Student: An arginine on one of this target's loops meets the binder in three ways: a salt bridge, a hydrogen bond and contact with an aromatic ring. The target is an archaeal dihydrofolate reductase, and the design is a 66-residue minibinder.

Target sequence: MRIVALVACDLNGAIGKQGDLPWRLPSDLARFKQRTMGAPIIMGRKTYESIGRPLPGRLNIVISRTSNFEGVIMARSPAAAITACGAVDEAFIIGGGEIYRLFDLDILELTVVQTTIEGADTFFEIPAQMEISSIAESQQGENDEHPWVLKILERTQ

Starting design: QAVSREQREEILRFLRRIYRRLARGSGGRMTAEEAKVDLEAYADVAFDVDPSVVDFDGLVAELRAE

Predicted complex (target, then binder):
């Protein structure tokens, strides 16, 4: 099973400010849906609360030591979250920032939004063992607020 | 496709929460059309329902008046 992180960050690695949605990228949201449909998605409590419900067509796994939510699989540890994925080819880590660090990532799919968030409070750092395997051309869907670049990073052997 | 009153209320609660986060993140620079497009995308991801079950124009107008 490959563990894939999906991350959207600004030019400085910022991923958030005070729980706000810092950009409007409908085309990247469509990519997220297409990429995760039918697979396990693993998230922290704060990310789940920000979504506010289980995402349909995906096995929703929420990591929390204390919380209980209906309609999702509660995992009390990263190991329990991996076990809950079952026999699948890929599982996706979708955040938040502290959750990405709990897993030994195989693939990182990084959406680099061509902007800078003023006063960002949450950042993503690329793990040292991961190296760029591809960089797509800059794209901006018709209704995207900013251009963005998809970078694929893979764990070095 | 018809949805229950309960499901419609759930969709609306979700979309109001998303709108408020988008509005804060945009610093008040989000137009009604930009909001509508994003709310449609979020509804699609989170509920997988026909967009016609929601009056997005009415919802955005209501939220902008608050």
């Amino acid at each position: 099973m490959r563990i894939v992180a999906l991350v959207a960050c600004d030019l400085n690695g910022a991923i958030g400010k005070q729980g706000d949605l810092p950009w409007r990228l409908p085309s990247d949201l469509a990519r997220f849906k297409q990429r995760t449909m039918g697979a396990p998605i693993i998230m922290g409590r704060k990310t789940y609360e920000s979504i506010g419900r289980p995402l349909p067509g995906r096995l929703n796994i929420v990591i929390s030591r204390t919380s209980n939510f209906e309609g999702v699989i509660m995992a009390r540890s990263p190991a329990a979250a991996i076990t809950a994925c079952g026999a699948v080819d890929e599982a996706f880590i979708i955040g938040g920032g502290e959750i990405y660090r709990l897993f030994d990532l195989d693939i990182l799919e990084l959406t680099v939004v061509q902007t800078t968030i003023e006063g960002a409070d949450t950042f993503f750092e690329i793990p040292a063992q991961m190296e760029i395997s591809s960089i797509a051309e800059s794209q901006q869907g018709e209704n995207d607020e900013h251009p963005w670049v998809l970078k694929i990073l893979e764990r070095t052997q | 496709q018809a949805v229950s009153r309960e499901q419609r209320e759930e969709i609306l609660r979700f979309l109001r929460r998303i709108y408020r986060r988008l509005a804060r993140g945009s610093g008040g620079r989000m137009t009604a059309e930009e909001a509508k497009v994003d709310l449609e995308a979020y509804a699609d991801v989170a509920f997988d329902v026909d967009p016609s079950v929601v009056d997005f124009d009415g919802l955005v107008a209501e939220l902008r008046a608050e």

What surrounds that arginine?

Tutor: It is target R53, and the site extends from it past S50, I51, L29, F32 and K33 to the loop running from G19 to R24. The binder lays two helices across this surface. All structures and binding effects here are calculated, and only experiments could confirm them.

Student: What does A41I/A46S/F47L do? Binder A41 rests on target P26, while the A46 backbone hydrogen-bonds to target R53 and F47 lies against it.

Tutor: It is computed to be strongly unfavorable next to the starting design. No reliable bound arrangement emerges. Larger side chains at 41 and 46 may crowd the interface, but the three mutations can't be judged separately.

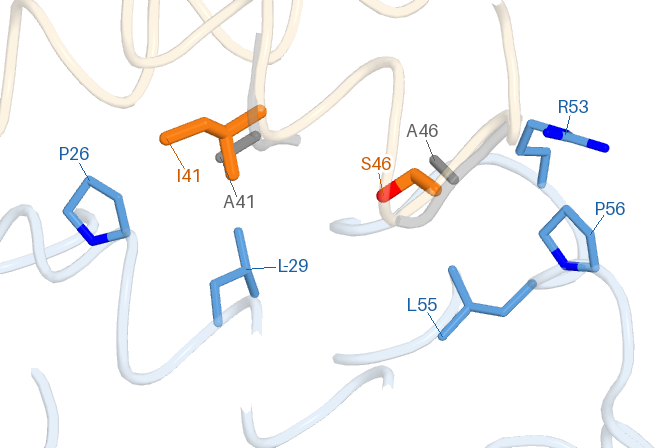
Binder mutations A46S and A41I near target P26, L29 and R53, with old side chains gray, new ones orange and target residues blue. These views use one predicted model apiece and draw its polar contacts as dashes; a bond that most other predictions lack is treated as absent in the text.

Student: And Y42N? That helix 2 tyrosine touches target L21 and L29.

Tutor: The calculation disfavors it. Asparagine reaches only L29, and a backbone hydrogen bond between binder R21 and target L21 disappears. A small polar group probably can't span two leucines as the ring does.

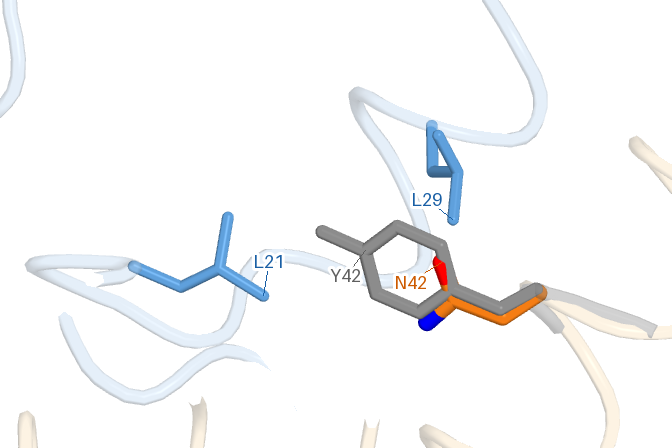
Y42N beside target L21 and L29.

Student: Binder E34, in helix 2, leans on target R24 and forms a salt bridge with it. How does E34M fare?

Tutor: It is strongly disfavored. Methionine only grazes the arginine. Losing the charge pair is the likely cost, even though binder D38 picks up a salt bridge to the same residue.

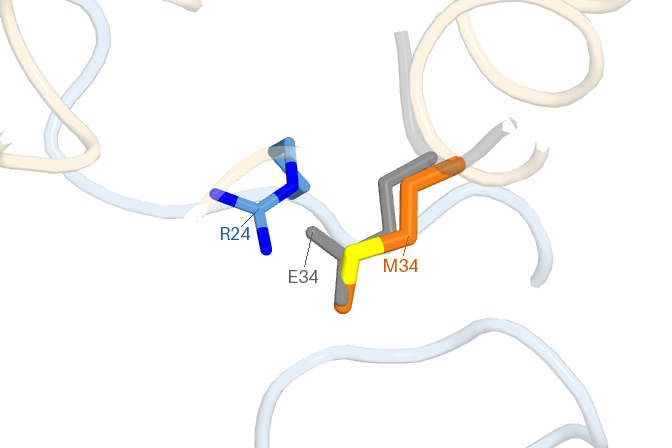
E34M beside target R24.

Student: What about R21S/R24I/F47N? Binder R21 hydrogen-bonds to target G19, L21 and S50, binder R24 pairs with target D20, and binder F47 contacts target R53.

Tutor: This variant is computed to be very unfavorable, and the binder can't be placed with confidence. Removing two charges and a ring plausibly strips away too much, though each mutation's share is unknown.

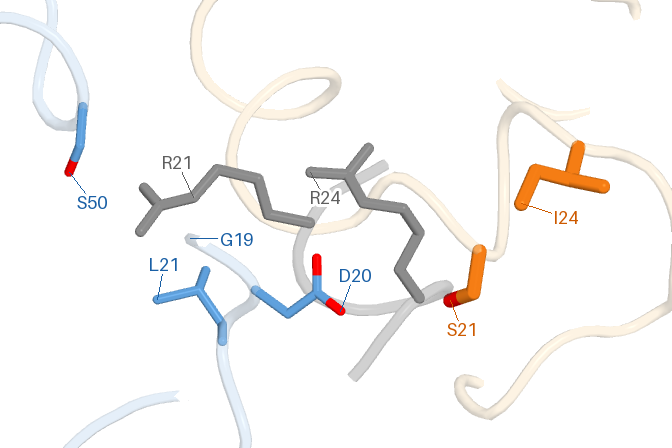
R21S and R24I laid onto the earlier design's pose, near target G19, D20, L21 and S50.

Student: Binder L22, in helix 1, contacts target L21 and R24. What happens with L22Q?

Tutor: The prediction hardly moves, so leucine stays. Glutamine keeps only the R24 contact, and binder I18 and R21 lose some ties to that loop. Meanwhile binder S26 gains a hydrogen bond to target R24, and binder V45 reaches target L55. The gains and losses may cancel.

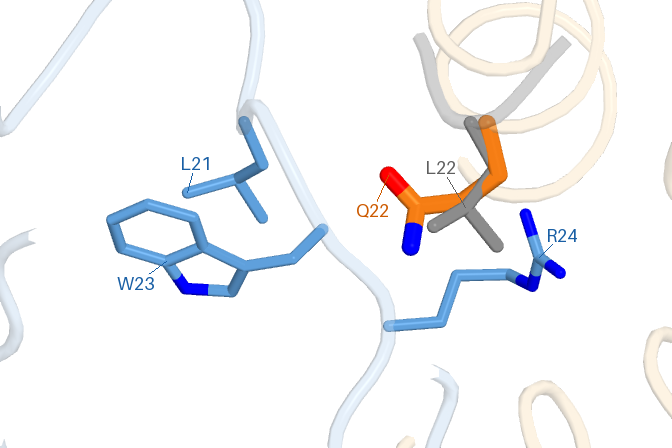
L22Q among target L21, W23 and R24.

Student: And R21K, at the helix 1 arginine bonded to target G19, L21 and S50?

Tutor: It is computed to be about neutral and isn't adopted. Lysine keeps everything except the bond to the S50 backbone. Apparently another long, positive hydrogen-bond donor can do much the same job.

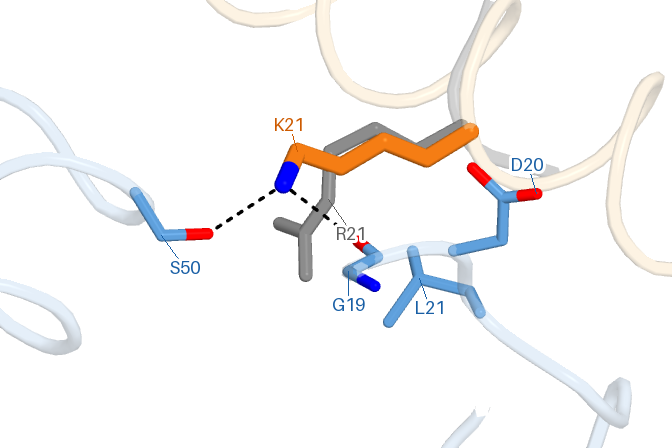
R21K near target G19, D20, L21 and S50.

Student: Binder F14, also in helix 1, sits against target I51. What does F14W do?

Tutor: It is favored by the calculation and becomes the running best. Tryptophan hydrogen-bonds to the I51 backbone and lies against target R53. Its broader ring carries an NH donor that phenylalanine lacks, which probably outweighs the contacts lost elsewhere with target L21 and R24.

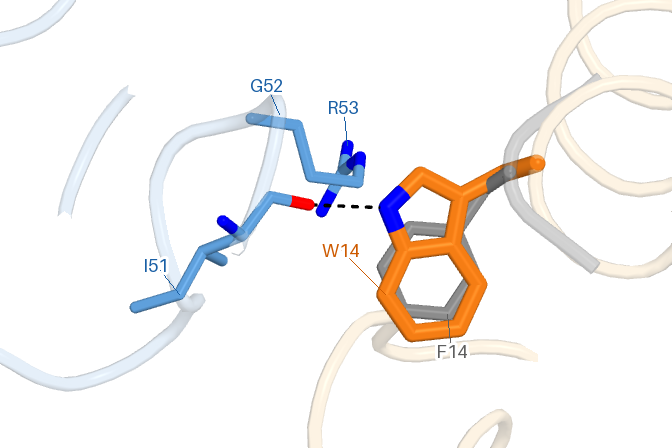
F14W beside target I51, G52 and R53.

Student: With W14 in place, what about E10Y/A46L/F47Y? All three original residues meet target R53: E10 by a salt bridge, A46 through its backbone and F47 by packing.

Tutor: The calculation disfavors it heavily and finds no dependable pose. Losing a charge while adding bulk around one arginine may be responsible, but no single mutation can be blamed.

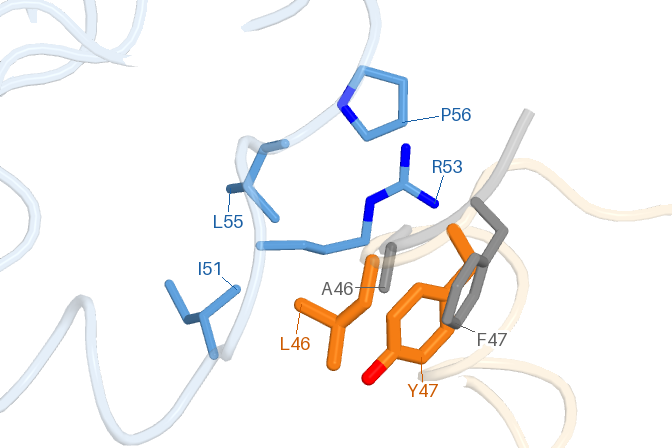
A46L and F47Y near target I51, R53, L55 and P56.

Student: Binder R8, in helix 1, has no lasting contact with the target. How does R8L come out?

Tutor: Essentially level, leaving the running best unchanged. Leucine doesn't engage the target either, which presumably explains it.

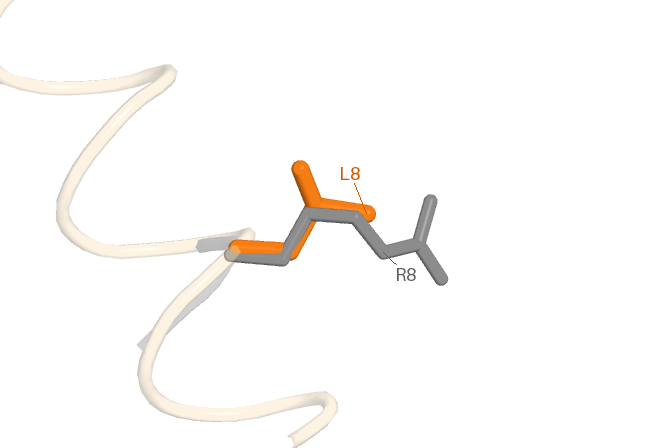
R8L, with no target residue close enough to draw.

Student: In the running best, binder D38 in helix 2 touches target R24 and P26 and forms a salt bridge with that arginine. What about D38S?

Tutor: It is computed to be favorable, and S38 is carried forward with W14. Serine only brushes those two residues, so the contacts don't explain the gain. Perhaps a second acid is unnecessary where binder E34 already pairs with the arginine.

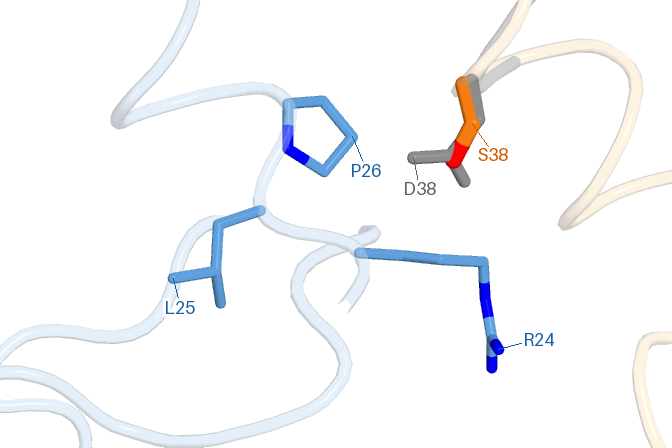
D38S beside target R24, L25 and P26.

Student: And R5P? Binder R5 lies early in helix 1, with no persistent target contact.

Tutor: The calculation is indifferent, so R5 stays. Proline makes no steady contact either. It often disrupts helices, but is probably tolerated this near the start of one.

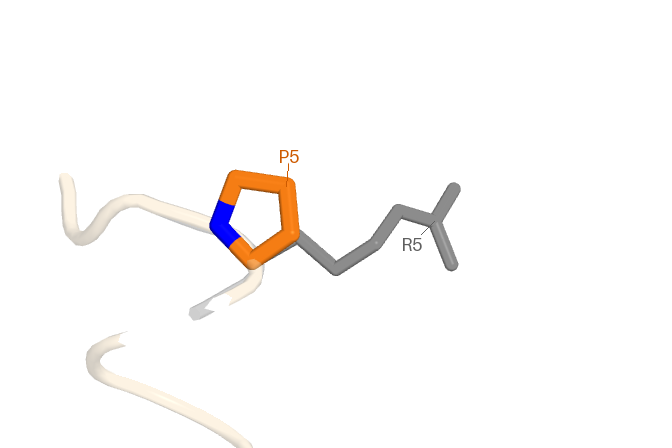
R5P, with no target residue near enough to show.

Student: What of R8L/A23L/V37I? Binder R8 and A23 in helix 1 don't regularly meet the target, while V37 in helix 2 touches target P26 and N143.

Tutor: The calculation favors this variant, and all three mutations join the running best. Neither leucine makes a steady contact, and I37 keeps the same partners. Binder I18 regains its packing and R21 its backbone bond with target L21, while binder L22 leaves target R24. Isoleucine might fill its space better, but nothing isolates its effect.

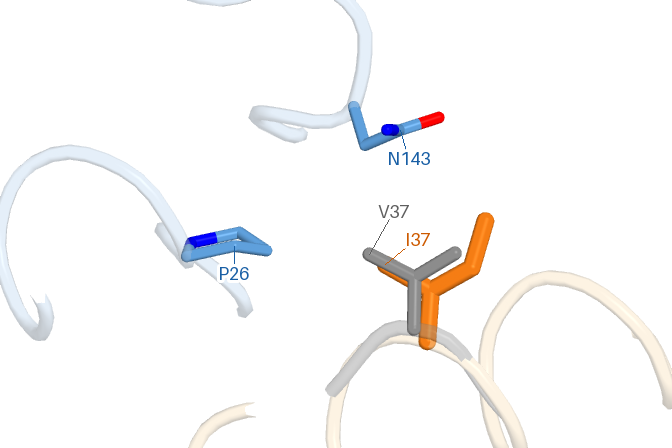
V37I beside target P26 and N143.

Student: Binder A46 ends helix 2 with its backbone bonded to target R53. What does A46V do?

Tutor: It is computed to be unfavorable. Valine keeps the bond and adds packing against target R53 and L55, but binder W14 loses its contact with R53. The branched side chain may disturb how that arginine settles against the tryptophan.

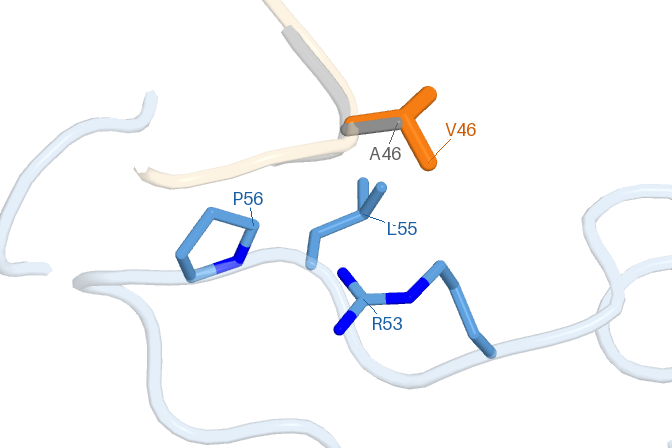
A46V near target R53, L55 and P56.

Student: How about R21L, given that arginine's hydrogen bonds to target G19, L21 and S50?

Tutor: It is disfavored by the calculation. The new leucine retains the packing and backbone bond with target L21 but loses the bonds to G19 and S50. Since lysine is tolerated, the polar tip seems to be what matters.

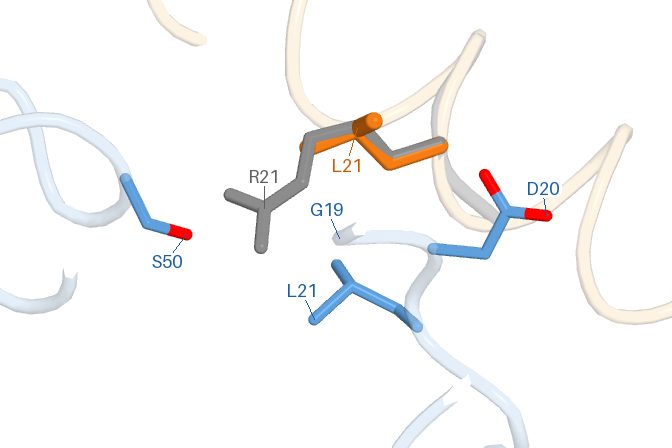
R21L near target G19, D20, L21 and S50.

Student: Binder G25, in helix 1, just skims target D20, L21 and P22. And G25S?

Tutor: That mutation is computed to be unfavorable. Serine adds a hydrogen bond to the target L21 backbone, but binder R21 loses its own, and binder E34 and S38 lose packing against target R24. Even a small side chain may nudge the loop away.

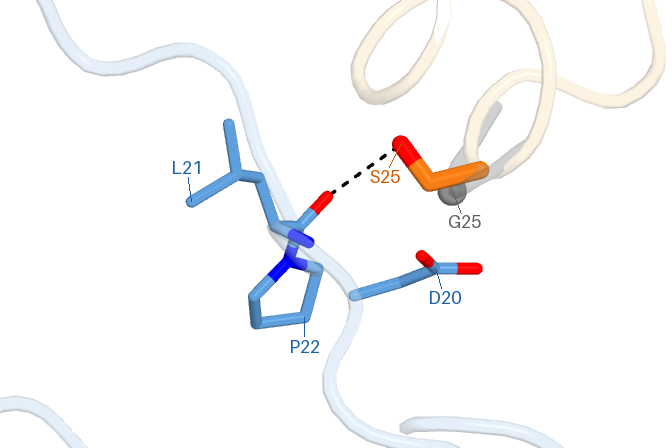
G25S beside target D20, L21 and P22.

Student: What happens with W14F/I18L/I37E? Binder W14 engages target I51 and R53, I18 touches target L21, and I37 meets target P26 and N143.

Tutor: It is strongly disfavored. F14 scarcely reaches I51 and L18 scarcely reaches L21, while E37 keeps both partners. Among other shifts, binder Y42 also loses target L21. Undoing the tryptophan probably contributes, given F14W alone, but the other mutations may cost something too.

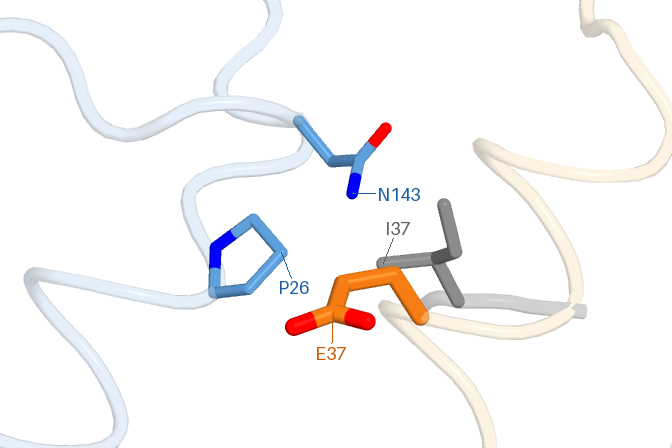
I37E beside target P26 and N143.

Student: And G25L/A41W/A46Y? Binder G25 lies lightly on target D20 to P22, A41 rests on target P26, and A46 bonds to target R53.

Tutor: The combination is computed to be highly unfavorable, with no trustworthy placement of the binder. Three large side chains replacing tiny ones probably keep the helices from seating, though their individual effects are unresolved.

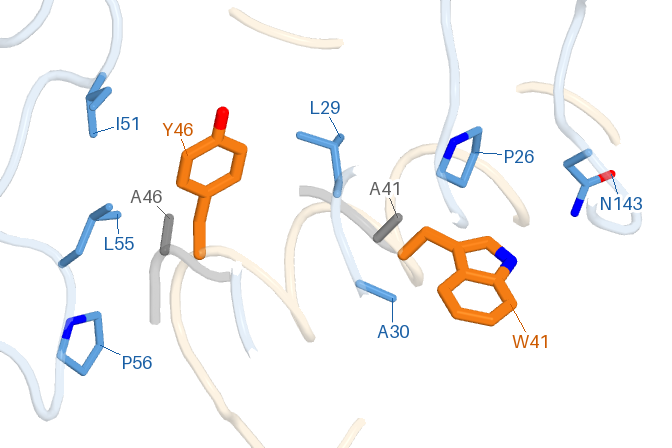
A46Y and A41W near target P26, L29, I51, L55 and P56.

Student: What does A46Q do at that alanine whose backbone bonds to target R53?

Tutor: The calculation disfavors it strongly. Glutamine keeps that bond, adds another to the R53 backbone and presses against the arginine. Yet binder W14 loses R53, and binder I37 loses target P26. As with valine, extra local contacts seem to come at the expense of the wider fit.

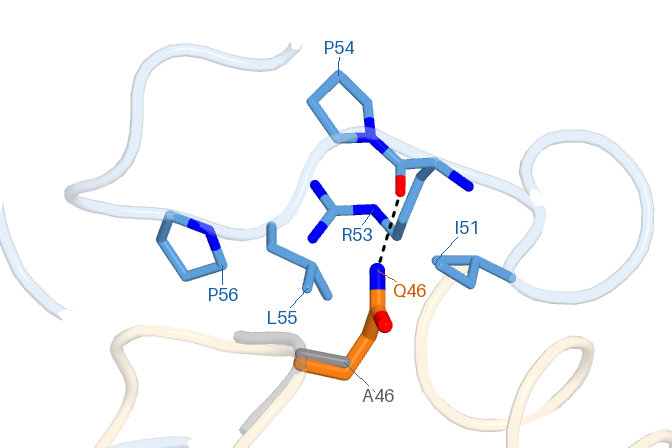
A46Q near target I51, R53, P54, L55 and P56.

Student: Which design comes out best overall?

Tutor: The one carrying R8L/F14W/A23L/V37I/D38S. It is computed to be far more favorable than the start, and its interface is predicted with confidence.

Final design: QAVSREQLEEILRWLRRIYRRLLRGSGGRMTAEEAKISLEAYADVAFDVDPSVVDFDGLVAELRAE

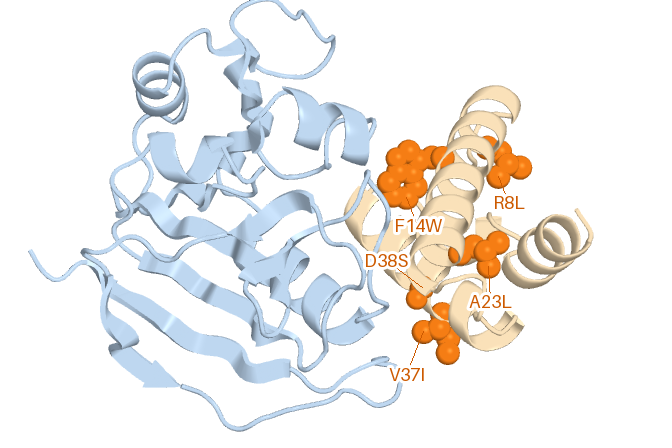
The whole final complex, with the target pale blue, the binder pale orange and side chains that differ from the start as orange spheres.

Student: So what does this target want from a binder?

Tutor: On binder helix 1, the predictions favor tryptophan at 14, bonding to target I51 and lying against R53, and a long positive donor at 21 for target G19 and S50. On helix 2, they favor glutamate at 34 for target R24, tyrosine at 42 across target L21 and L29, and serine over aspartate at 38. Isoleucine at 37 is supported only as part of a combination.

The modelled interface also includes salt bridges from binder E10, R24 and D44, hydrogen bonds from R17, and nonpolar packing by I18, A41, V45 and F47, though none of these is mutated alone.

The predictions argue against removing the charge at 34, the polar tip at 21 or the ring at 42. They also favor keeping glycine at 25 and alanine at 46, where larger side chains are disfavored even when they add contacts.